The target is a carboxymuconolactone decarboxylase-like domain-containing protein from Bacteroidota, possibly just one domain of it. Its site is a largely helical surface with aromatic side chains at the centre, charged ones around them and a loop at one edge.

Target sequence: MELKEVTLFETAAKYGIFSIGRRNPKVFDAFLNLAHEVMHPESAFTPLTRELLGAYVSKQFGCSFCHLGHLETAYAIGGEEVKSLVDYPSEELKPLFALADKVVANSVTEEDILSFLSLGYTEKHYEDVVFVCALFGFANRMVTGFGIEYDAKRDEASSRFLAKGYRMKN

The starting binder, a 67-residue design with three helices: MSVREQAKIIIEYLEEKEKEGTISAGLSFLYYFLQYELDDLEESDDEETEEMLEFLIEFFMRYILNR

Computed backbone of the complex, before any changes:
């Protein structure tokens, strides 16, 4: 039996992340509520910066779905030029990505934290980096584990939704 | 009842629930995609779009049953 013959992976290929939600609506809802709270409310970093960080760590994890999806979300927020910032980070983004690498590897030390703060960042900036990394750690494993791959037609629409704040706006 | 009619009923339900209080992020995502796929179906009458709408409708129904 080949993997493509398993109904779970056929559904994931056709319906993307909604395949998870249909089978596991409470988990999907809890995940999207968490994602909203981490990525959208006003915080120390802007939503654009948090999306770029999410796209960066997803590239590092090897999750193309989350990498491409959140690059498109960043594009929807910040315009055409922001998509290059994952590969060619600004001086402001470099310390974020360096810290994120250590959070992802579970290798953050007290010195790493103090070094980050010494650049003028607050504790809330540090919390933002940790929460974004943790959220995308969960998302990358979930998406990859279910065999979900990026589909531009389907998933660019998701990015337009996410750019508006992960919630319906009245 | 057609897929289009079912989608419209769910959309209206979600809009009414949002007026009463913020709906969950999962239902918000569903609402956006029902709108997106319904608009696409009105323009293209595409079989894949109709299948996606049927899938989203079933997701909504399962969400209601698991309350």
């Amino acid at each position: 039996m080949e993997l493509k013959e398993v109904t779970l992976f056929e559904t994931a290929a056709k319906y993307g992340i909604f395949s998870i939600g249909r089978r596991n609506p409470k988990v999907f809802d809890a995940f999207l509520n968490l994602a909203h709270e981490v990525m959208h409310p006003e915080s120390a970093f802007t939503p654009l910066t948090r999306e770029l960080l999410g796209a960066y760590v997803s590239k590092q994890f090897g999750c193309s779905f989350c990498h491409l999806g959140h690059l498109e979300t960043a594009y929807a927020i910040g315009g055409e030029e922001v998509k290059s910032l994952v590969d060619y980070p600004s001086e402001e983004l470099k310390p974020l990505f360096a810290l994120a690498d250590k959070v992802v590897a579970n290798s953050v030390t007290e010195e790493d934290i103090l070094s980050f703060l010494s650049l003028g960042y607050t504790e809330k900036h540090y919390e933002d980096v940790v929460f974004v990394c943790a959220l995308f750690g969960f998302a990358n494993r979930m998406v990859t584990g279910f065999g979900i791959e990026y589909d531009a037609k389907r998933d660019e629409a998701s990015s337009r939704f996410l750019a508006k704040g992960y919630r319906m706006k009245n | 009842m057609s897929v289009r009619e079912q989608a419209k009923i769910i959309i209206e339900y979600l809009e009414e629930k949002e007026k009463e209080g913020t709906i969950s992020a999962g239902l918000s995502f569903l609402y956006y995609f029902l709108q997106y796929e319904l608009d696409d179906l009105e323009e293209s009458d595409d079989e894949e779009t109709e299948e996606m709408l049927e899938f989203l409708i079933e997701f909504f129904m399962r969400y209601i049953l698991n309350r």

Binder helices 2 and 3 cover target F18, F28 and F161, while helices 1 and 2 meet the target loop at M168. All structures and binding effects here are computed estimates, and only experiments could confirm them.

## Mutant 1

M52F improves predicted binding. In helix 3, the methionine lies against target Y15 and R154; phenylalanine keeps both and also reaches target F18. A rigid ring probably fills this aromatic corner better. This becomes the working design.

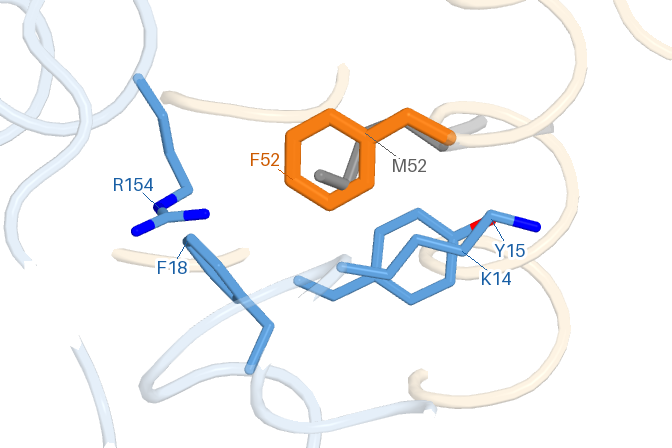
M52F near target Y15, F18 and R154, with the old side chain gray, the new one orange and target residues blue. Here and below, any dashes link polar atoms that lie close in one sampled model; some don't hold up in repeat predictions, and the text doesn't count them.

## Mutant 2

With G26P+F29Y+F52W+F55L, predicted binding is greatly reduced, and no reliable complex emerges. Proline lacks the backbone NH with which binder G26 likely bonds to target D29. Three rings around target F18 also change, so the cause is uncertain.

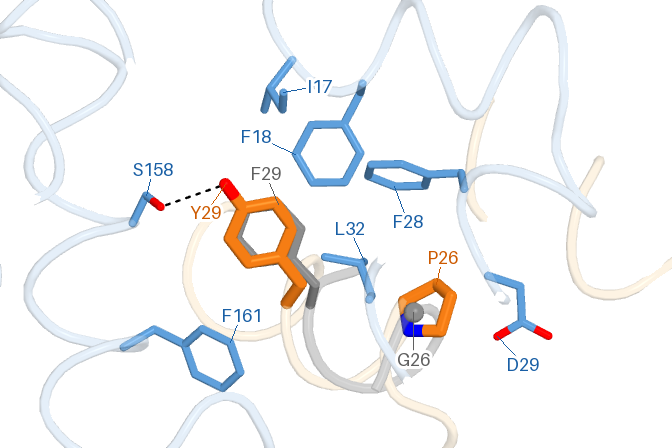
F29Y and G26P near target F18, F28, D29 and F161.

## Mutant 3

F33L+Y36F+T49I+L56V sharply reduces predicted binding, leaving no dependable placement. Binder F33 and L56 both rest on target F18 in the working design, and shrinking them together may hollow out the interface.

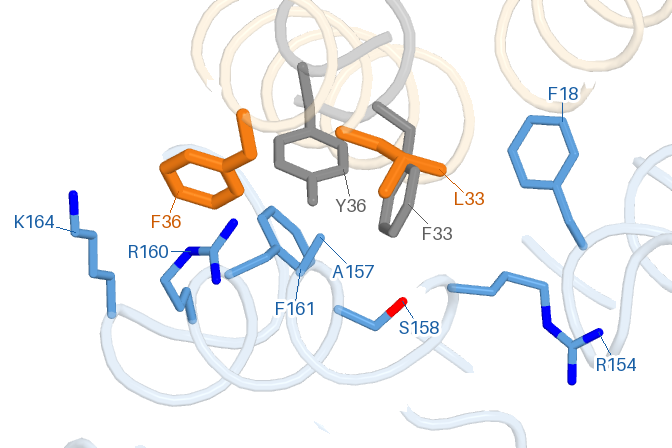
F33L and Y36F near target F18, A157 and R160.

## Mutant 4

For S28I+F29V+Y31W+F55K, predicted binding is much reduced and the docking is unresolved. Isoleucine cannot make binder S28's side-chain hydrogen bond to the target M168 backbone, valine is far smaller than F29, and lysine brings a positive charge near target R22. Any of these could hurt.

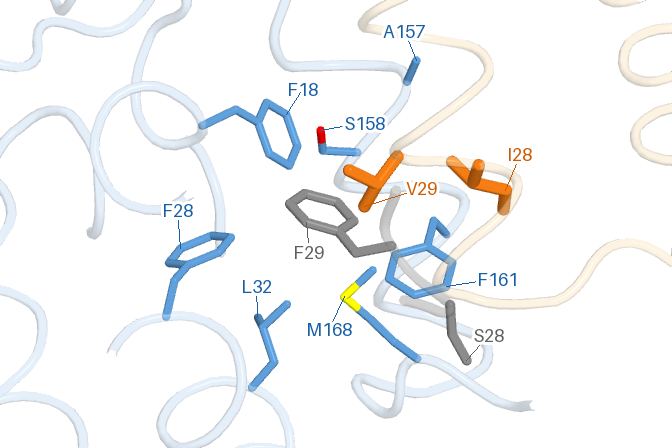
F29V and S28I near target F28, L32, F161 and M168.

## Mutant 5

L14F+Y32K+Y36F+R62K leaves predicted binding greatly reduced. The binder shifts, and its E18 and I23 let go of target M168. K32 keeps target F161 but loses A157, and K62 still faces the like charge of target R22. A lysine near target R160 may also be unwelcome.

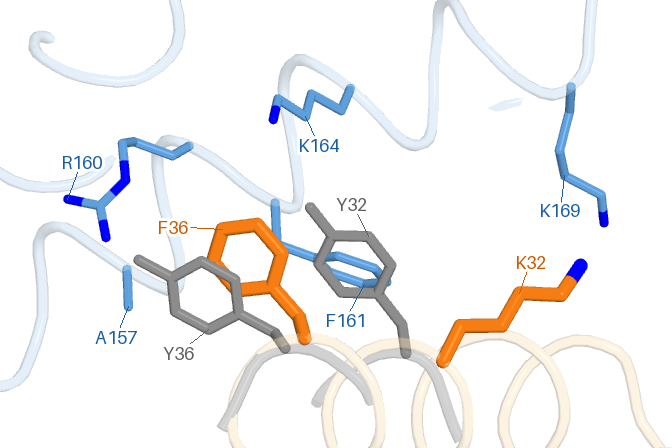
Y36F and Y32K near target A157, R160 and F161, with the old binder laid onto the new pose.

## Mutant 6

E18L+F29Y+Y32F+F52L reduces predicted binding. Binder Y29 adds a hydrogen bond to target S158, L18 reaches target N170, and F32 keeps the tyrosine's partners. However, L52 loses target R154, and binder I23 leaves the target loop. Losing the ring at 52 is a plausible cause, given mutant 1.

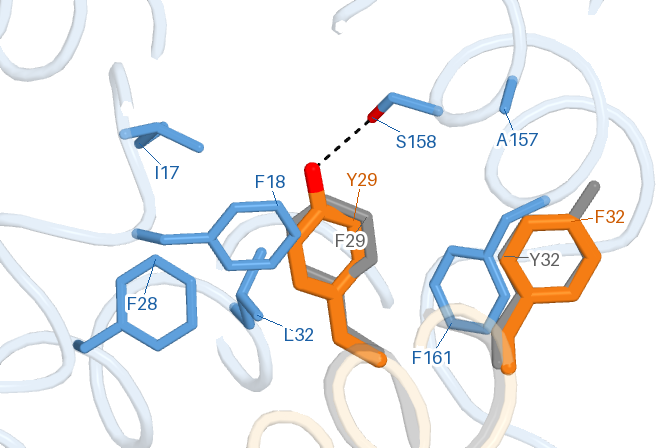
F29Y and Y32F near target F18, S158 and F161.

## Mutant 7

A25P alone reduces predicted binding. At the start of helix 2, alanine's backbone hydrogen-bonds to target N33. Proline packs against target D29, L32 and N33 but loses that bond, and binder I23 and S24 lose theirs to target R167 and D29. In this setting, the packing apparently fails to compensate.

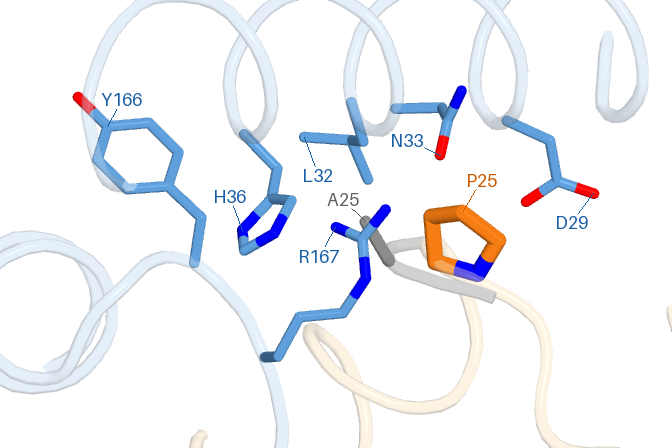
A25P near target D29, L32, N33 and R167.

## Mutant 8

With S24F+S28Y+E58T, predicted binding is heavily reduced, and no convincing arrangement is found. The mutations remove side chains that hydrogen-bond to target D29 and M168 and form a salt bridge with target R22. Tyrosine may also be too large for position 28.

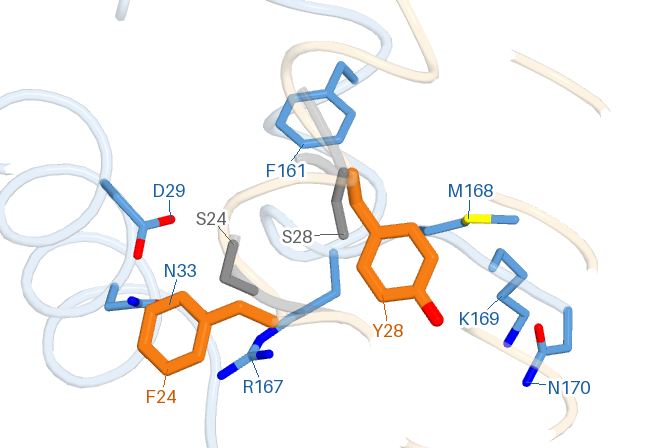
S28Y and S24F near target D29, F161 and M168, with the mutant laid onto the earlier design's pose.

## Mutant 9

E18L+S28W+F55Y also greatly reduces predicted binding, with no trustworthy model of the complex. Tryptophan could crowd binder S28's spot between target F161 and M168, though the new hydroxyl at 55, near target S19 and R22, may contribute.

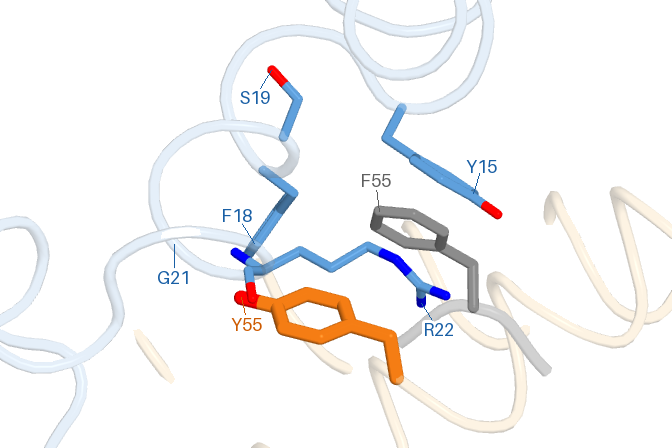
F55Y near target Y15, F18, S19 and R22.

## Mutant 10

With K19E+F29Y+Y32F+F59Y, predicted binding is improved. Binder Y29 keeps its hydrophobic neighbours and hydrogen-bonds to target S158, while F32 stays on target A157 and F161. Y59 keeps target F18, G21 and R22 but loses P25 and F28, and E19 makes no lasting contact.

The new hydrogen bond may help, but mutant 6 has it too, so the accompanying mutations matter. All four enter the working design.

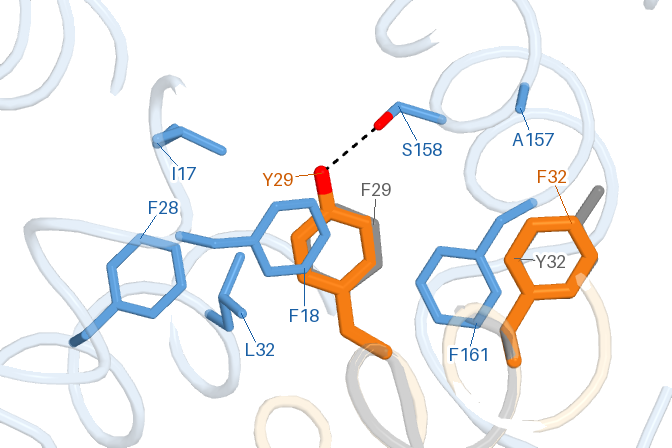
F29Y and Y32F near target F28, L32, S158 and F161.

## Mutant 11

E18L+A25P+F33M+R62E improves predicted binding. Binder E62 turns a like-charge encounter with target R22 into a salt bridge, the most obvious chemical gain. L18 stays against target M168 and K169, and M33 keeps target F18 and A157 while losing R154 and S158.

Binder P25 again gives up the bond to target N33. Since it is unfavorable alone in mutant 7, it may be offset here or suit the new background. The whole set is carried forward.

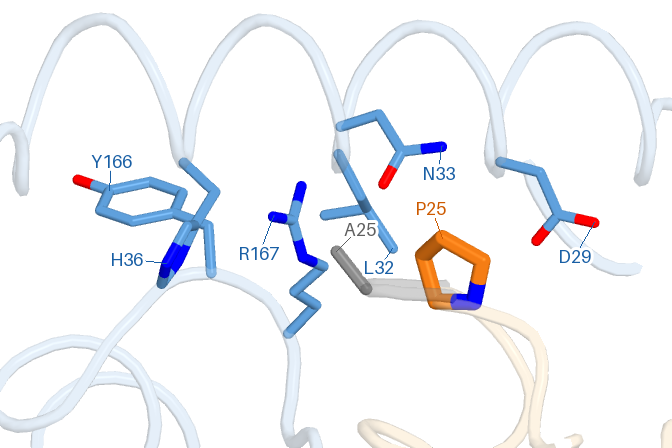
A25P near target D29, L32, N33 and R167.

## Mutant 12

For P25Y+S28L+M33S+F52Y, predicted binding is greatly reduced. The binder docks differently: Y25 moves onto target F18, L28 loses target M168, and Y52 leaves its aromatic corner for target G21 and R22. S33 only grazes target F18. Added bulk early in helix 2 may force the rearrangement.

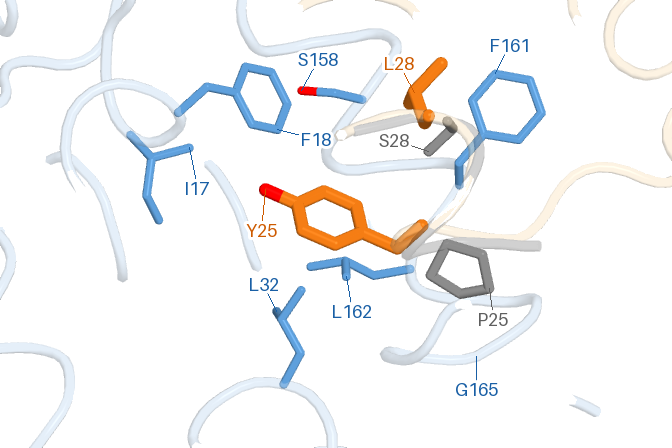
P25Y and S28L near target F18, S158 and F161, with the old binder laid onto the new pose.

## Mutant 13

K17M+G26S+E51D gives improved predicted binding. Binder S26 keeps the backbone bond to target D29, adds a side-chain bond to it and touches target F28. D51 hydrogen-bonds to target Y15, which the longer glutamate hardly reaches, and M17 has no stable target contact. Either new polar contact could help, and this is now the working design.

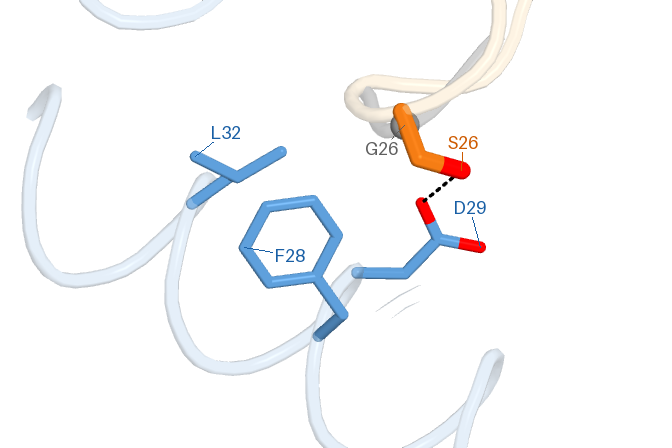
G26S near target F28, D29 and L32.

## Mutant 14

I10A+Y29W+F32H+E58D leaves predicted binding essentially unchanged. Binder W29 fills the same pocket, still bonds to target S158 and reaches L162. H32 bonds to the target A157 backbone but loses M168, D58 loses the salt bridge to target R22, and A10 sits off the interface. Gains and losses may cancel, and the working design stays.

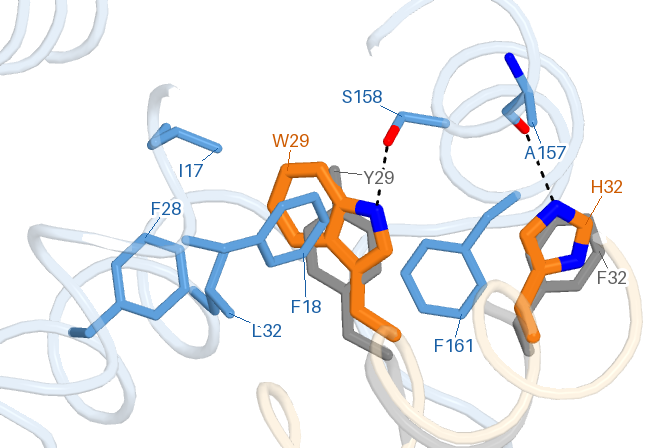
Y29W and F32H near target F18, A157, S158 and F161.

## Mutant 15

With E19K+S28I+L56V, predicted binding is strongly reduced. Binder I28 packs against the target loop but loses the bond to M168's backbone. Position 19 loses its backbone bond to target N170, and binder L18 and Y31 also leave the loop. V56 no longer reaches target F18. Both the loop edge and the core appear to loosen.

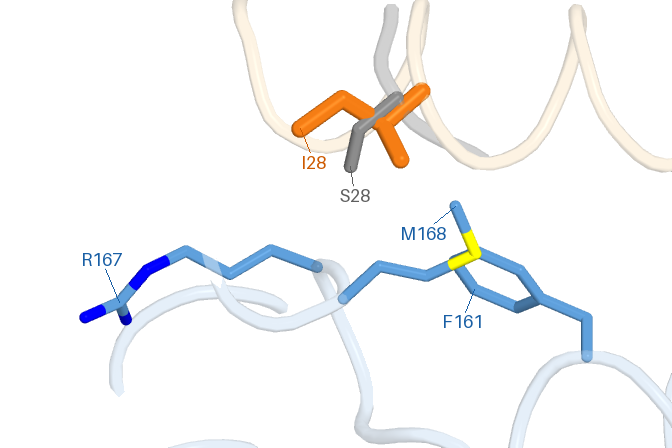
S28I near target F161, R167 and M168.

## Mutant 16

S26A leaves predicted binding about unchanged. Alanine keeps the backbone bond to target D29 but loses the side-chain bond and the contact with target F28. The hydroxyl therefore seems dispensable, although the working design retains serine.

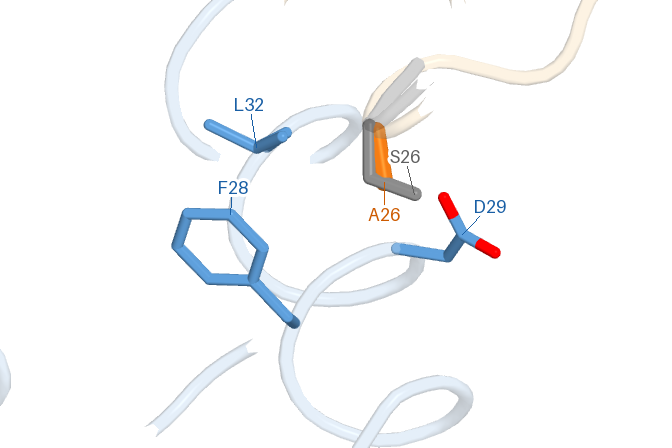
S26A near target F28, D29 and L32.

## Mutant 17

M33Q+F55I+Y59W+E62A reduces predicted binding. Binder I55 loses target F18, S19 and R22, and A62 cannot form the salt bridge. Binder D51 and F52 also lose target Y15. Q33 and W59 bond to the target backbone at R154 and F18, respectively, but apparently cannot make up for these losses.

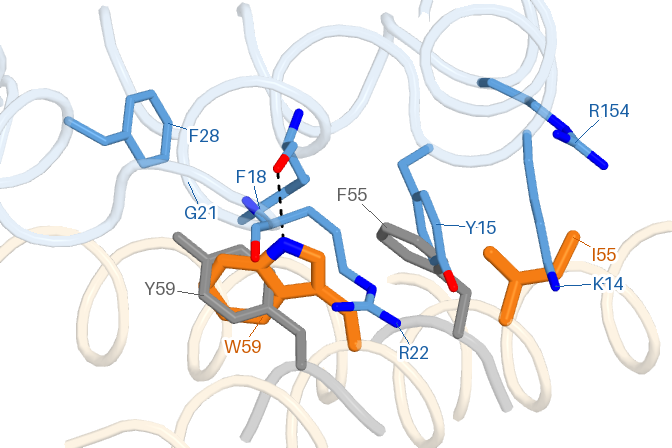
Y59W and F55I near target Y15, F18, G21 and R22.

## What the predictions favor

The best design overall is mutant 13, with predicted binding greatly improved over the start.

Final sequence: MSVREQAKIIIEYLEEMLEEGTISPSLSYLYFMLQYELDDLEESDDEETEDFLEFLIEYFMEYILNR

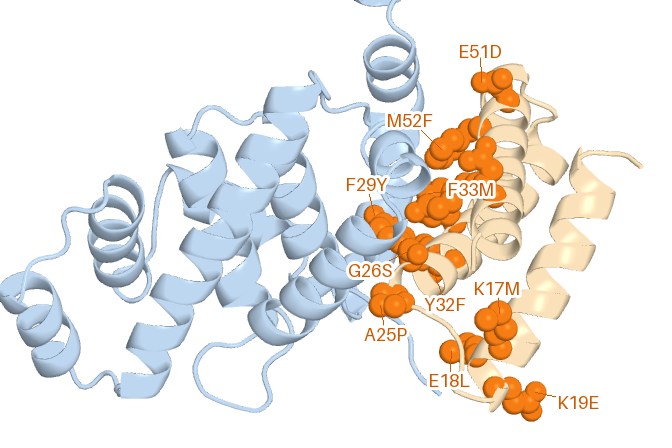
The final complex, with the target pale blue, the binder pale orange and side chains that differ from the start as orange spheres.

The predictions favor a hydrophobic shell around target F18, built from binder Y29, M33, F52, F55, L56 and Y59. Position 29 suits a large aromatic that can hydrogen-bond to target S158, and position 32 a ring against target F161. Phenylalanine at 52 is the only gain shown by a single mutation, so the other preferences are less certain.

Around the rim, the models favor acidic side chains: binder E58 and E62 at target R22, D46 and E48 at target K153, and D51 at target Y15. Position 26 accepts serine or alanine, with its backbone bonded to target D29. Binder S28 bonds to the target M168 backbone, while L18 and Y31 pack against that residue.

The changes to avoid are bulk at binder 28, replacing F55, shortening L56 and placing positive charge opposite target R22, though each is tested only alongside other mutations. Proline at binder 25 also calls for caution, since it reduces predicted binding when introduced alone.